# Designing a nanobody against a Bacteroidota endonuclease

Target, an endonuclease from Bacteroidota: MSEQQPYTVYALESESSGMLYIGFTEDVTRRLREHNAGKSKFTKGYRPWKLVYTEVVFGRKEARNREKFLKTSSGKKWLKEILKDGPIVQGIPASSADRE

Starting nanobody, numbered sequentially like the target: QVQLVESGGGLVQAGGSLRLSCAVSGRTSNLQAMGWFRQAPGKEREFVAGISLITDTTYVADSAKGRFTISRDNAKNSVYLQMDSLKPEDTALYYCAAGLSYYPNPRRWAKIMDYWGQGTQVTVSS

Predicted complex (target, then binder):
């Protein structure tokens, strides 16, 4: 019997500073509300936060590994790339990239 | 694990309305986003409308803005596309899709959709 608990790996962007905050949680709706209510010492000074990425990952170790990657310079670069109005304007239609 | 079943397509005269439904079943509690896409013959599939299942933020493609509205009903595990002021160029096969990831740039939502329905045909006559 497997109990692969789902976790949400998430990224917040500070509307005041543009800073990224990355975490994982079992309940991203509650956690976002807590961050914006000032219940986390690390994030309360950069409120308000907007949710800019979620990804469901099964297993706590797997979620922590994904969180660690997103906190690296490579992971943050990847996040900023997917949040941009990117090269689709320059010829990569979203629909064709998903289907051949 | 997740099944999507579209309904509500059909034949309608220009200027008319249709409401598409997408019934979602299976392991739905982990879904982060849902959307509607369409594909006309000889064209690439394009984004029509989407909704974050986390924030309830909605997105509508420019071609449908002011005419189409996406909404959801959590109690029925369903997402809807209300289509008003239909035009012949809206004729297409309409797909519901759902994903385990979300971010607020719908241009790339086709890449993150993990589950797709089989589609429902909408035909708008002039």
């Amino acid at each position: 019997m497997s109990e692969q608990q789902p976790y949400t790996v998430y990224a917040l962007e500070s509307e005041s500073s543009g800073m990224l905050y990355i975490g994982f949680t079992e309940d991203v709706t509650r956690r976002l509300r807590e961050h914006n209510a000032g219940k986390s010492k690390f994030t309360k000074g950069y409120r308000p936060w907007k949710l800019v990425y979620t990804e469901v990952v099964f297993g706590r170790k797997e979620a922590r590994n994904r969180e660690k990657f997103l906190k690296t310079s490579s992971g943050k670069k990847w996040l900023k790339e997917i949040l941009k109005d990117g090269p689709i304007v320059q010829g990569i239609p979203a629909s064709s990239a998903d289907r051949e | 694990q997740v099944q999507l079943v579209e309904s509500g397509g059909g034949l309608v005269q220009a200027g008319g309305s249709l409401r598409l439904s997408c019934a979602v079943s299976g392991r739905t509690s982990n879904l982060q986003a849902m959307g509607w896409f369409r594909q006309a013959p000889g064209k690439e599939r394009e984004f029509v409308a989407g909704i974050s299942l986390i924030t309830d933020t909605t997105y509508v493609a420019d071609s449908a803005k002011g005419r189409f509205t996406i909404s959801r009903d959590n109690a029925k595990n369903s997402v809807y596309l209300q289509m008003d002021s239909l035009k012949p160029e809206d004729t297409a096969l309409y797909y519901c899709a759902a994903g385990l990831s979300y971010y607020p740039n719908p241009r790339r939502w086709a890449k993150i959709m993990d589950y797709w329905g089989q589609g429902t045909q909408v035909t708008v006559s002039s």

All structures and effects on binding here come from computer prediction, and none is measured.

## 1. Y102F and Y103F

What happens when neighbouring CDR3 tyrosines lose their hydroxyls? The binder's Y102 hydrogen-bonds through its backbone to target T54, while Y103 rests against target Y53 and I82.

Result: Predicted affinity rises, and this variant becomes the reference. The nanobody repositions, but both phenylalanines keep those contacts, which leave the gain unexplained. Neither replacement can be credited alone.

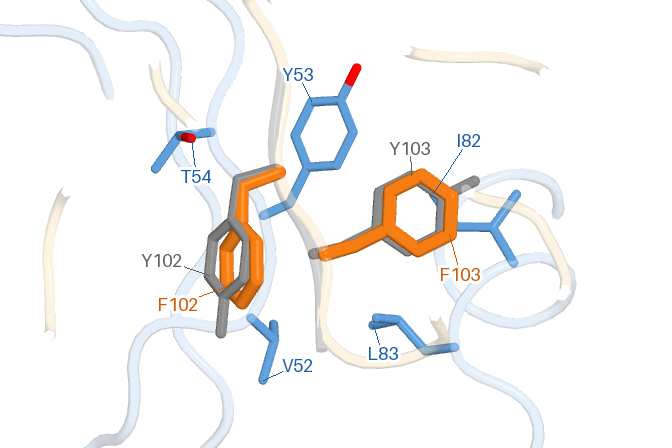
Y102F and Y103F near target Y53, T54 and I82, with old side chains gray, new ones orange and target residues blue. Dashes in these pictures mark polar contacts in a single prediction; some don't hold up in repeat predictions, and the text doesn't count them.

## 2. P106S

Does CDR3's P106, which has no lasting contact with the target, need to be proline?

Result: With serine, predicted binding is reduced. S106 also stays clear of the target, but the binder moves and its R108 loses a hydrogen bond to the backbone of target E81. Proline's rigidity may help position its neighbours.

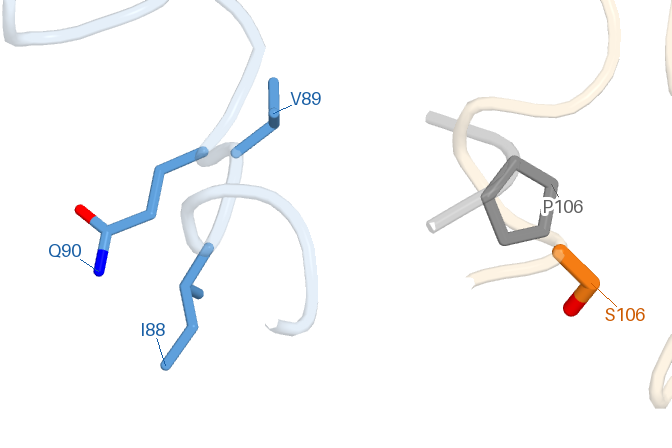
P106S near target I88, V89 and Q90.

## 3. S101G and N105I

How does CDR3 respond to glycine and isoleucine in place of polar residues? S101 grazes target Y53, T54 and E55, and N105 hydrogen-bonds to the backbone of target I82 and K84.

Result: Predicted affinity falls sharply. No reliable binding arrangement emerges. Glycine may loosen the loop, and isoleucine's side chain cannot hydrogen-bond, but their effects cannot be separated.

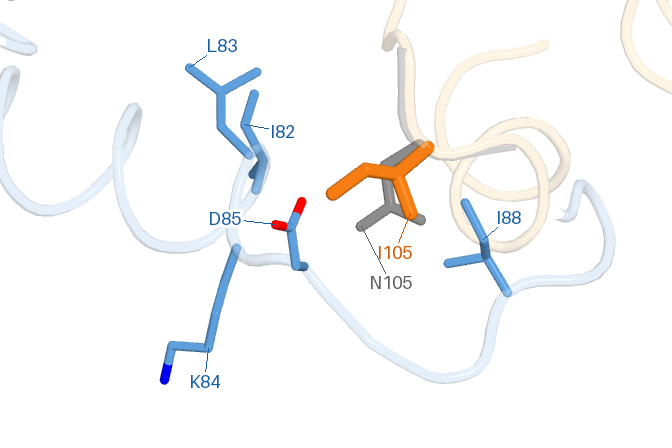
N105I laid onto the reference's pose, near target I82, K84 and D85.

## 4. P104S

What does serine do in place of CDR3's P104, which lies against target V52 and L83?

Result: The variant is predicted to bind more tightly and becomes the reference. S104 still touches V52 and adds a backbone hydrogen bond with it. Serine has the backbone NH that proline lacks, which probably extends the pairing with this target strand. As the binder resettles, its I54 gains target V28 and T54 and its F102 gains V52, while R107 leaves target I88.

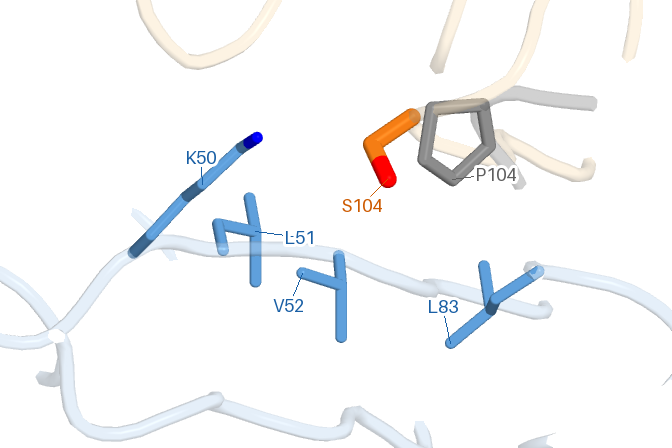
P104S beside target L51, V52 and L83.

## 5. N105W

Can a large aromatic stand in for the binder's N105, now hydrogen-bonded to the backbone of target K84?

Result: The replacement is predicted to be severely damaging. W105 bonds to the backbone of target L83 instead and presses against L83 and D85, and the binder shifts. This target loop seems to suit a compact polar partner better than a bulky ring.

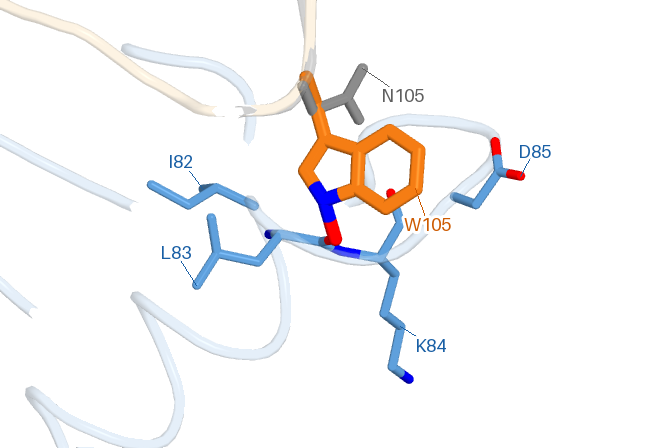
N105W near target L83, K84 and D85.

## 6. F102M and R108S

What follows from a flexible side chain at 102 and a short one at 108? Binder F102 contacts target L51, V52 and Y53 and hydrogen-bonds through its backbone to T54; R108 leans on target I82.

Result: Predicted affinity falls. M102 keeps L51 and the backbone bonds, but S108 only brushes I82. In the altered arrangement, binder F103 gains target W78 and binder I54 loses target T54. Thinner packing at either replaced position could be responsible.

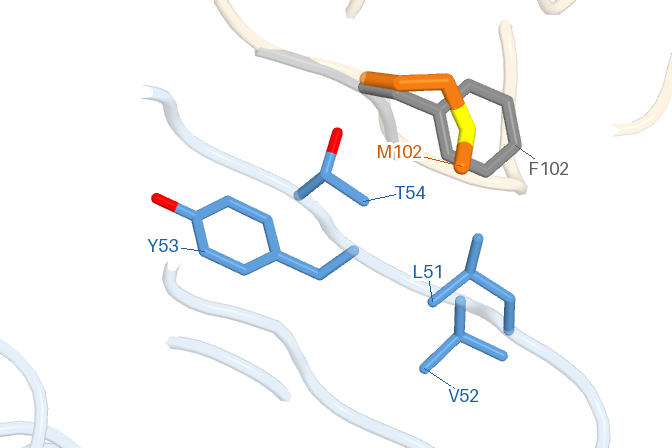
F102M beside target L51, V52, Y53 and T54.

## 7. S104L

How does leucine compare with the binder's S104, which touches target V52 and pairs with its backbone?

Result: This variant is predicted to bind more weakly. L104 keeps both interactions and reaches target K50 and P87, yet the binder moves and its F102 loses target Y53. The added hydrophobic bulk may disturb the neighbouring fit.

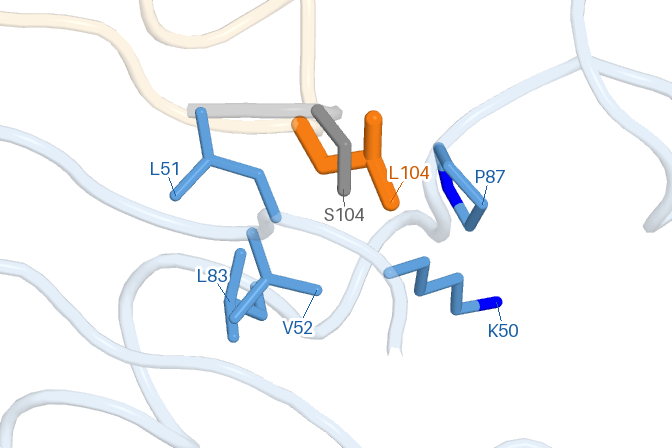
S104L among target K50, V52 and P87.

## 8. S104W and K111N

What about tryptophan at 104, together with asparagine at 111? Binder S104 sits against target V52, whereas K111, also in CDR3, has no persistent partner.

Result: Predicted binding is greatly reduced. W104 keeps the backbone bond and spreads over target K50, V52, G86 and P87; N111 stays unengaged. The binder shifts, bringing F103 to target W78 and N105 to G86. Bulk at 104 is a plausible cause, though K111N may contribute.

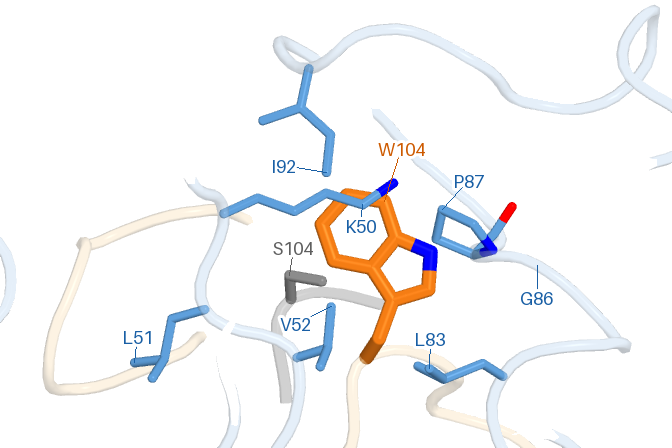
S104W among target K50, V52, G86 and P87.

## 9. S104E

What does a negative charge do at binder S104, beside target V52?

Result: The replacement is predicted to be tolerated, with no real change, and the reference keeps serine. E104 makes the same contacts. Length alone therefore seems not to be the obstacle; a flexible, polar side chain may turn toward water.

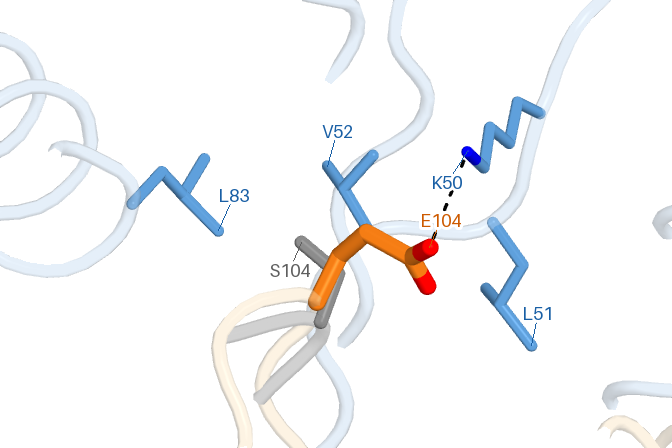
S104E near target K50 and V52.

## 10. S104G

Does binder position 104 need a side chain, given that serine meets target V52 partly through its backbone?

Result: With glycine, predicted affinity falls. The backbone bond survives, but packing against V52 disappears and the binder shifts, its Y59 meeting target Q90. Lost packing or extra flexibility could explain the drop.

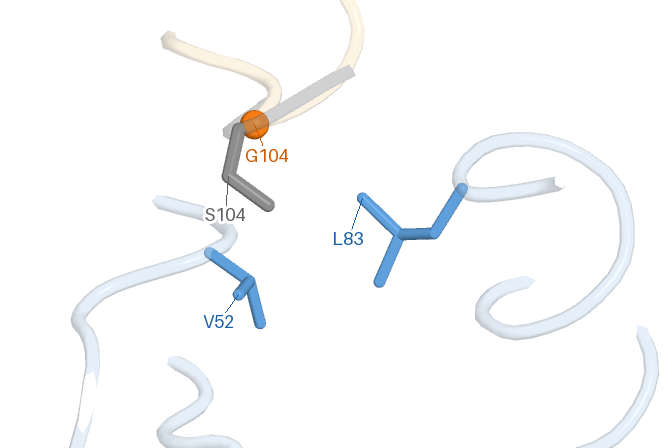
S104G near target V52 and L83.

## 11. N30S and S104G

What if that glycine comes with a replacement in CDR1? Binder N30 touches target P6 and V56, while S104 engages V52.

Result: The pair is predicted to bind far more weakly. The binder moves, S30 retains only V56, and G104 keeps just its backbone bond. Since the drop exceeds that of S104G alone, N30's reach to P6 probably matters.

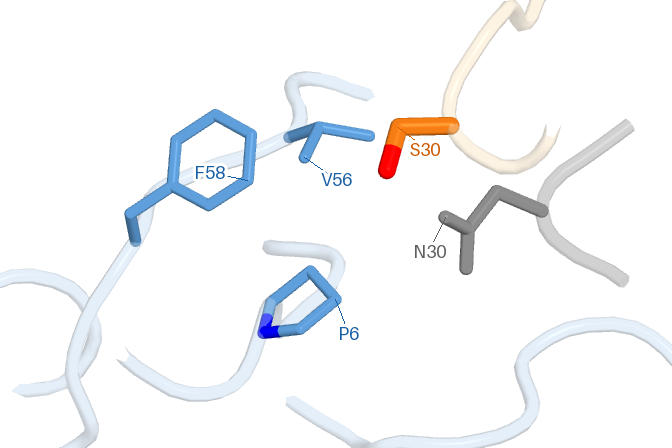
N30S near target P6, V56 and F58.

## 12. L100R

Does side-chain identity matter at CDR3's L100, which pairs with target V56 backbone to backbone?

Result: Predicted affinity drops steeply with arginine. The bond persists, and binder S101 even gains contact with target E55. These contacts do not explain the loss; leucine may help shape the loop.

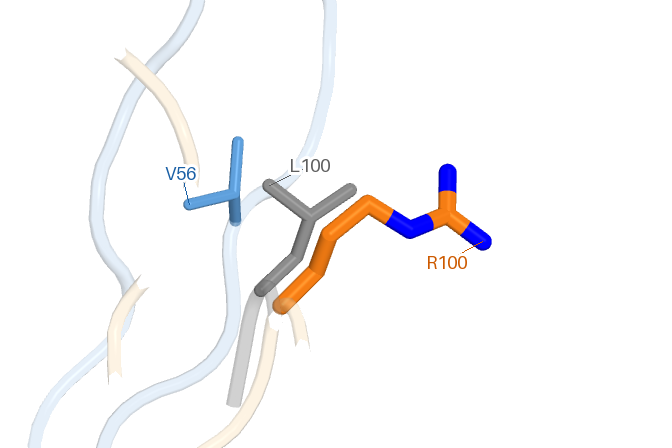
L100R beside target V56.

## 13. L100V and S101A

How do small hydrophobic residues fare here? Binder L100 bonds to the backbone of target V56, and S101 lightly touches T54 and E55.

Result: Together they are predicted to be strongly damaging. V100 keeps its bond and A101 settles against E55, but binder N30 loses target P6, and F102 loses part of its hydrogen bonding to T54. Either replacement might distort the strand pairing.

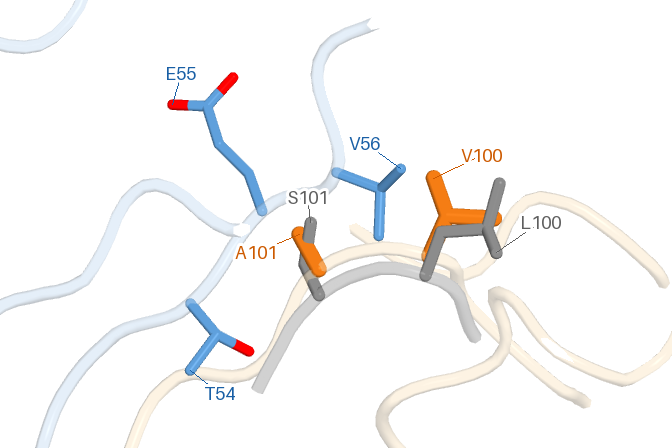
L100V and S101A along target T54, E55 and V56.

## 14. R27K

Is lysine equivalent to CDR1's R27, which only skims target E3?

Result: Predicted binding is essentially unchanged, so the reference stands. K27 makes no lasting contact, while binder R107 regains target I88. Position 27 appears peripheral, and the replacement preserves its charge.

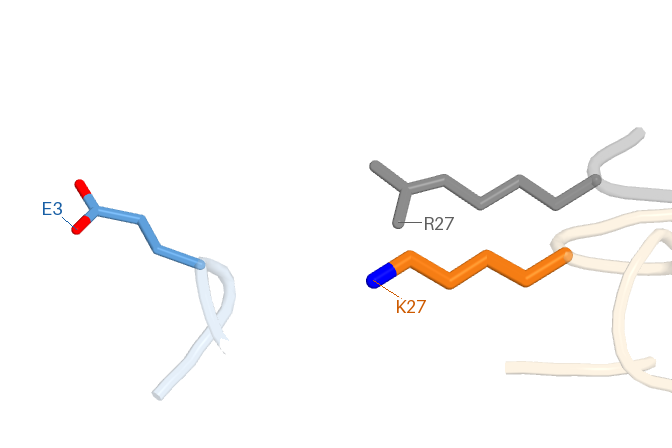
R27K near target E3.

## 15. F103Y

What does restoring the hydroxyl do to binder F103, which sits against target Y53 and I82?

Result: Predicted binding is improved, and this variant becomes the reference. Y103 keeps the same partners. The binder readjusts, and its R107 gains a salt bridge with target E81 and hydrogen bonds to the backbone of E81 and K84. The hydroxyl's benefit may thus be indirect. In hindsight, Y102F is the likelier source of the first variant's gain, although it is never tested alone.

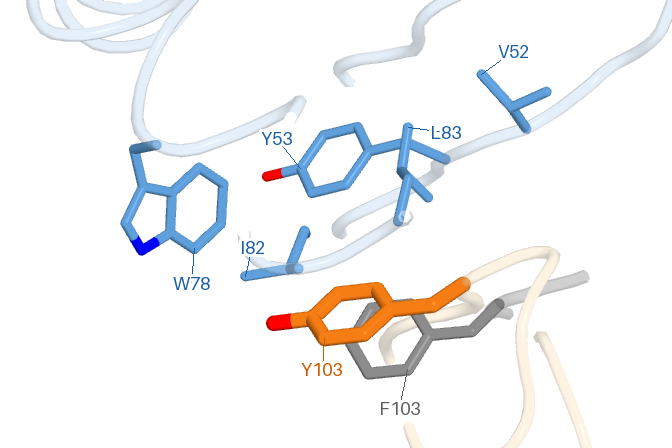
F103Y near target Y53, W78 and I82.

## 16. P106L and R107P

Can the proline move one place along CDR3? P106 just reaches target I88. R107 bridges to target E81, hydrogen-bonds to the backbone of E81, K84 and V89, and lies along G86 through V89.

Result: Predicted affinity falls a long way. Neither new residue holds onto the target, the binder shifts, and its N105 loses a hydrogen bond to target D85. Removing arginine's network is a likely cause, but losing P106 may also count, as variant 2 suggests.

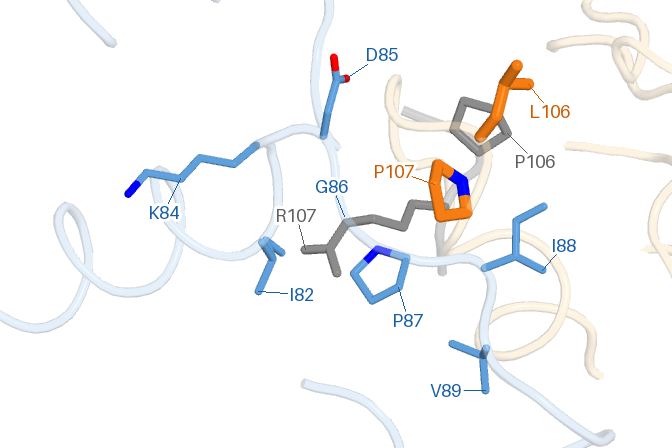
P106L and R107P near target K84, G86, P87, I88 and V89.

## What this target wants

The best design is variant 15, which carries Y102F and P104S and is predicted to bind far more tightly than the starting nanobody, with a confidently modelled interface.

Its sequence: QVQLVESGGGLVQAGGSLRLSCAVSGRTSNLQAMGWFRQAPGKEREFVAGISLITDTTYVADSAKGRFTISRDNAKNSVYLQMDSLKPEDTALYYCAAGLSFYSNPRRWAKIMDYWGQGTQVTVSS

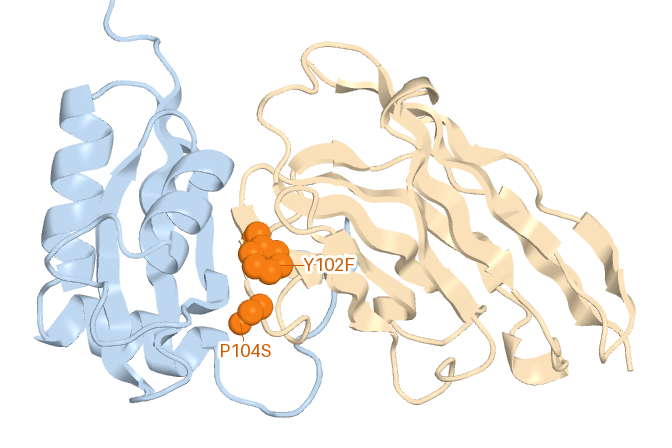
The final complex, with the target pale blue, the binder pale orange and side chains differing from the start as orange spheres.

The predictions favor a CDR3 whose L100, F102 and S104 pair backbone to backbone with target V56, T54 and V52. They favor leucine at 100, phenylalanine at 102, and tyrosine at 103 against target Y53 and I82. Position 104 does best with a backbone NH and a polar side chain, either serine or glutamate.

Further along, the favored binder has a compact polar N105 near target D85, proline at 106, and arginines at 107 and 108 forming salt bridges with target E81. Outside CDR3, N30 and Q32 cover target V56, and I54 meets target V28, L51 and T54.

The predictions argue against arginine at 100; proline, glycine or hydrophobic bulk at 104; and tryptophan at 105. Replacements at 30, 101, 107 and 108 deserve caution, though each appears only in a pair. Added contacts alone are a poor guide, since several variants gain them while losing predicted affinity.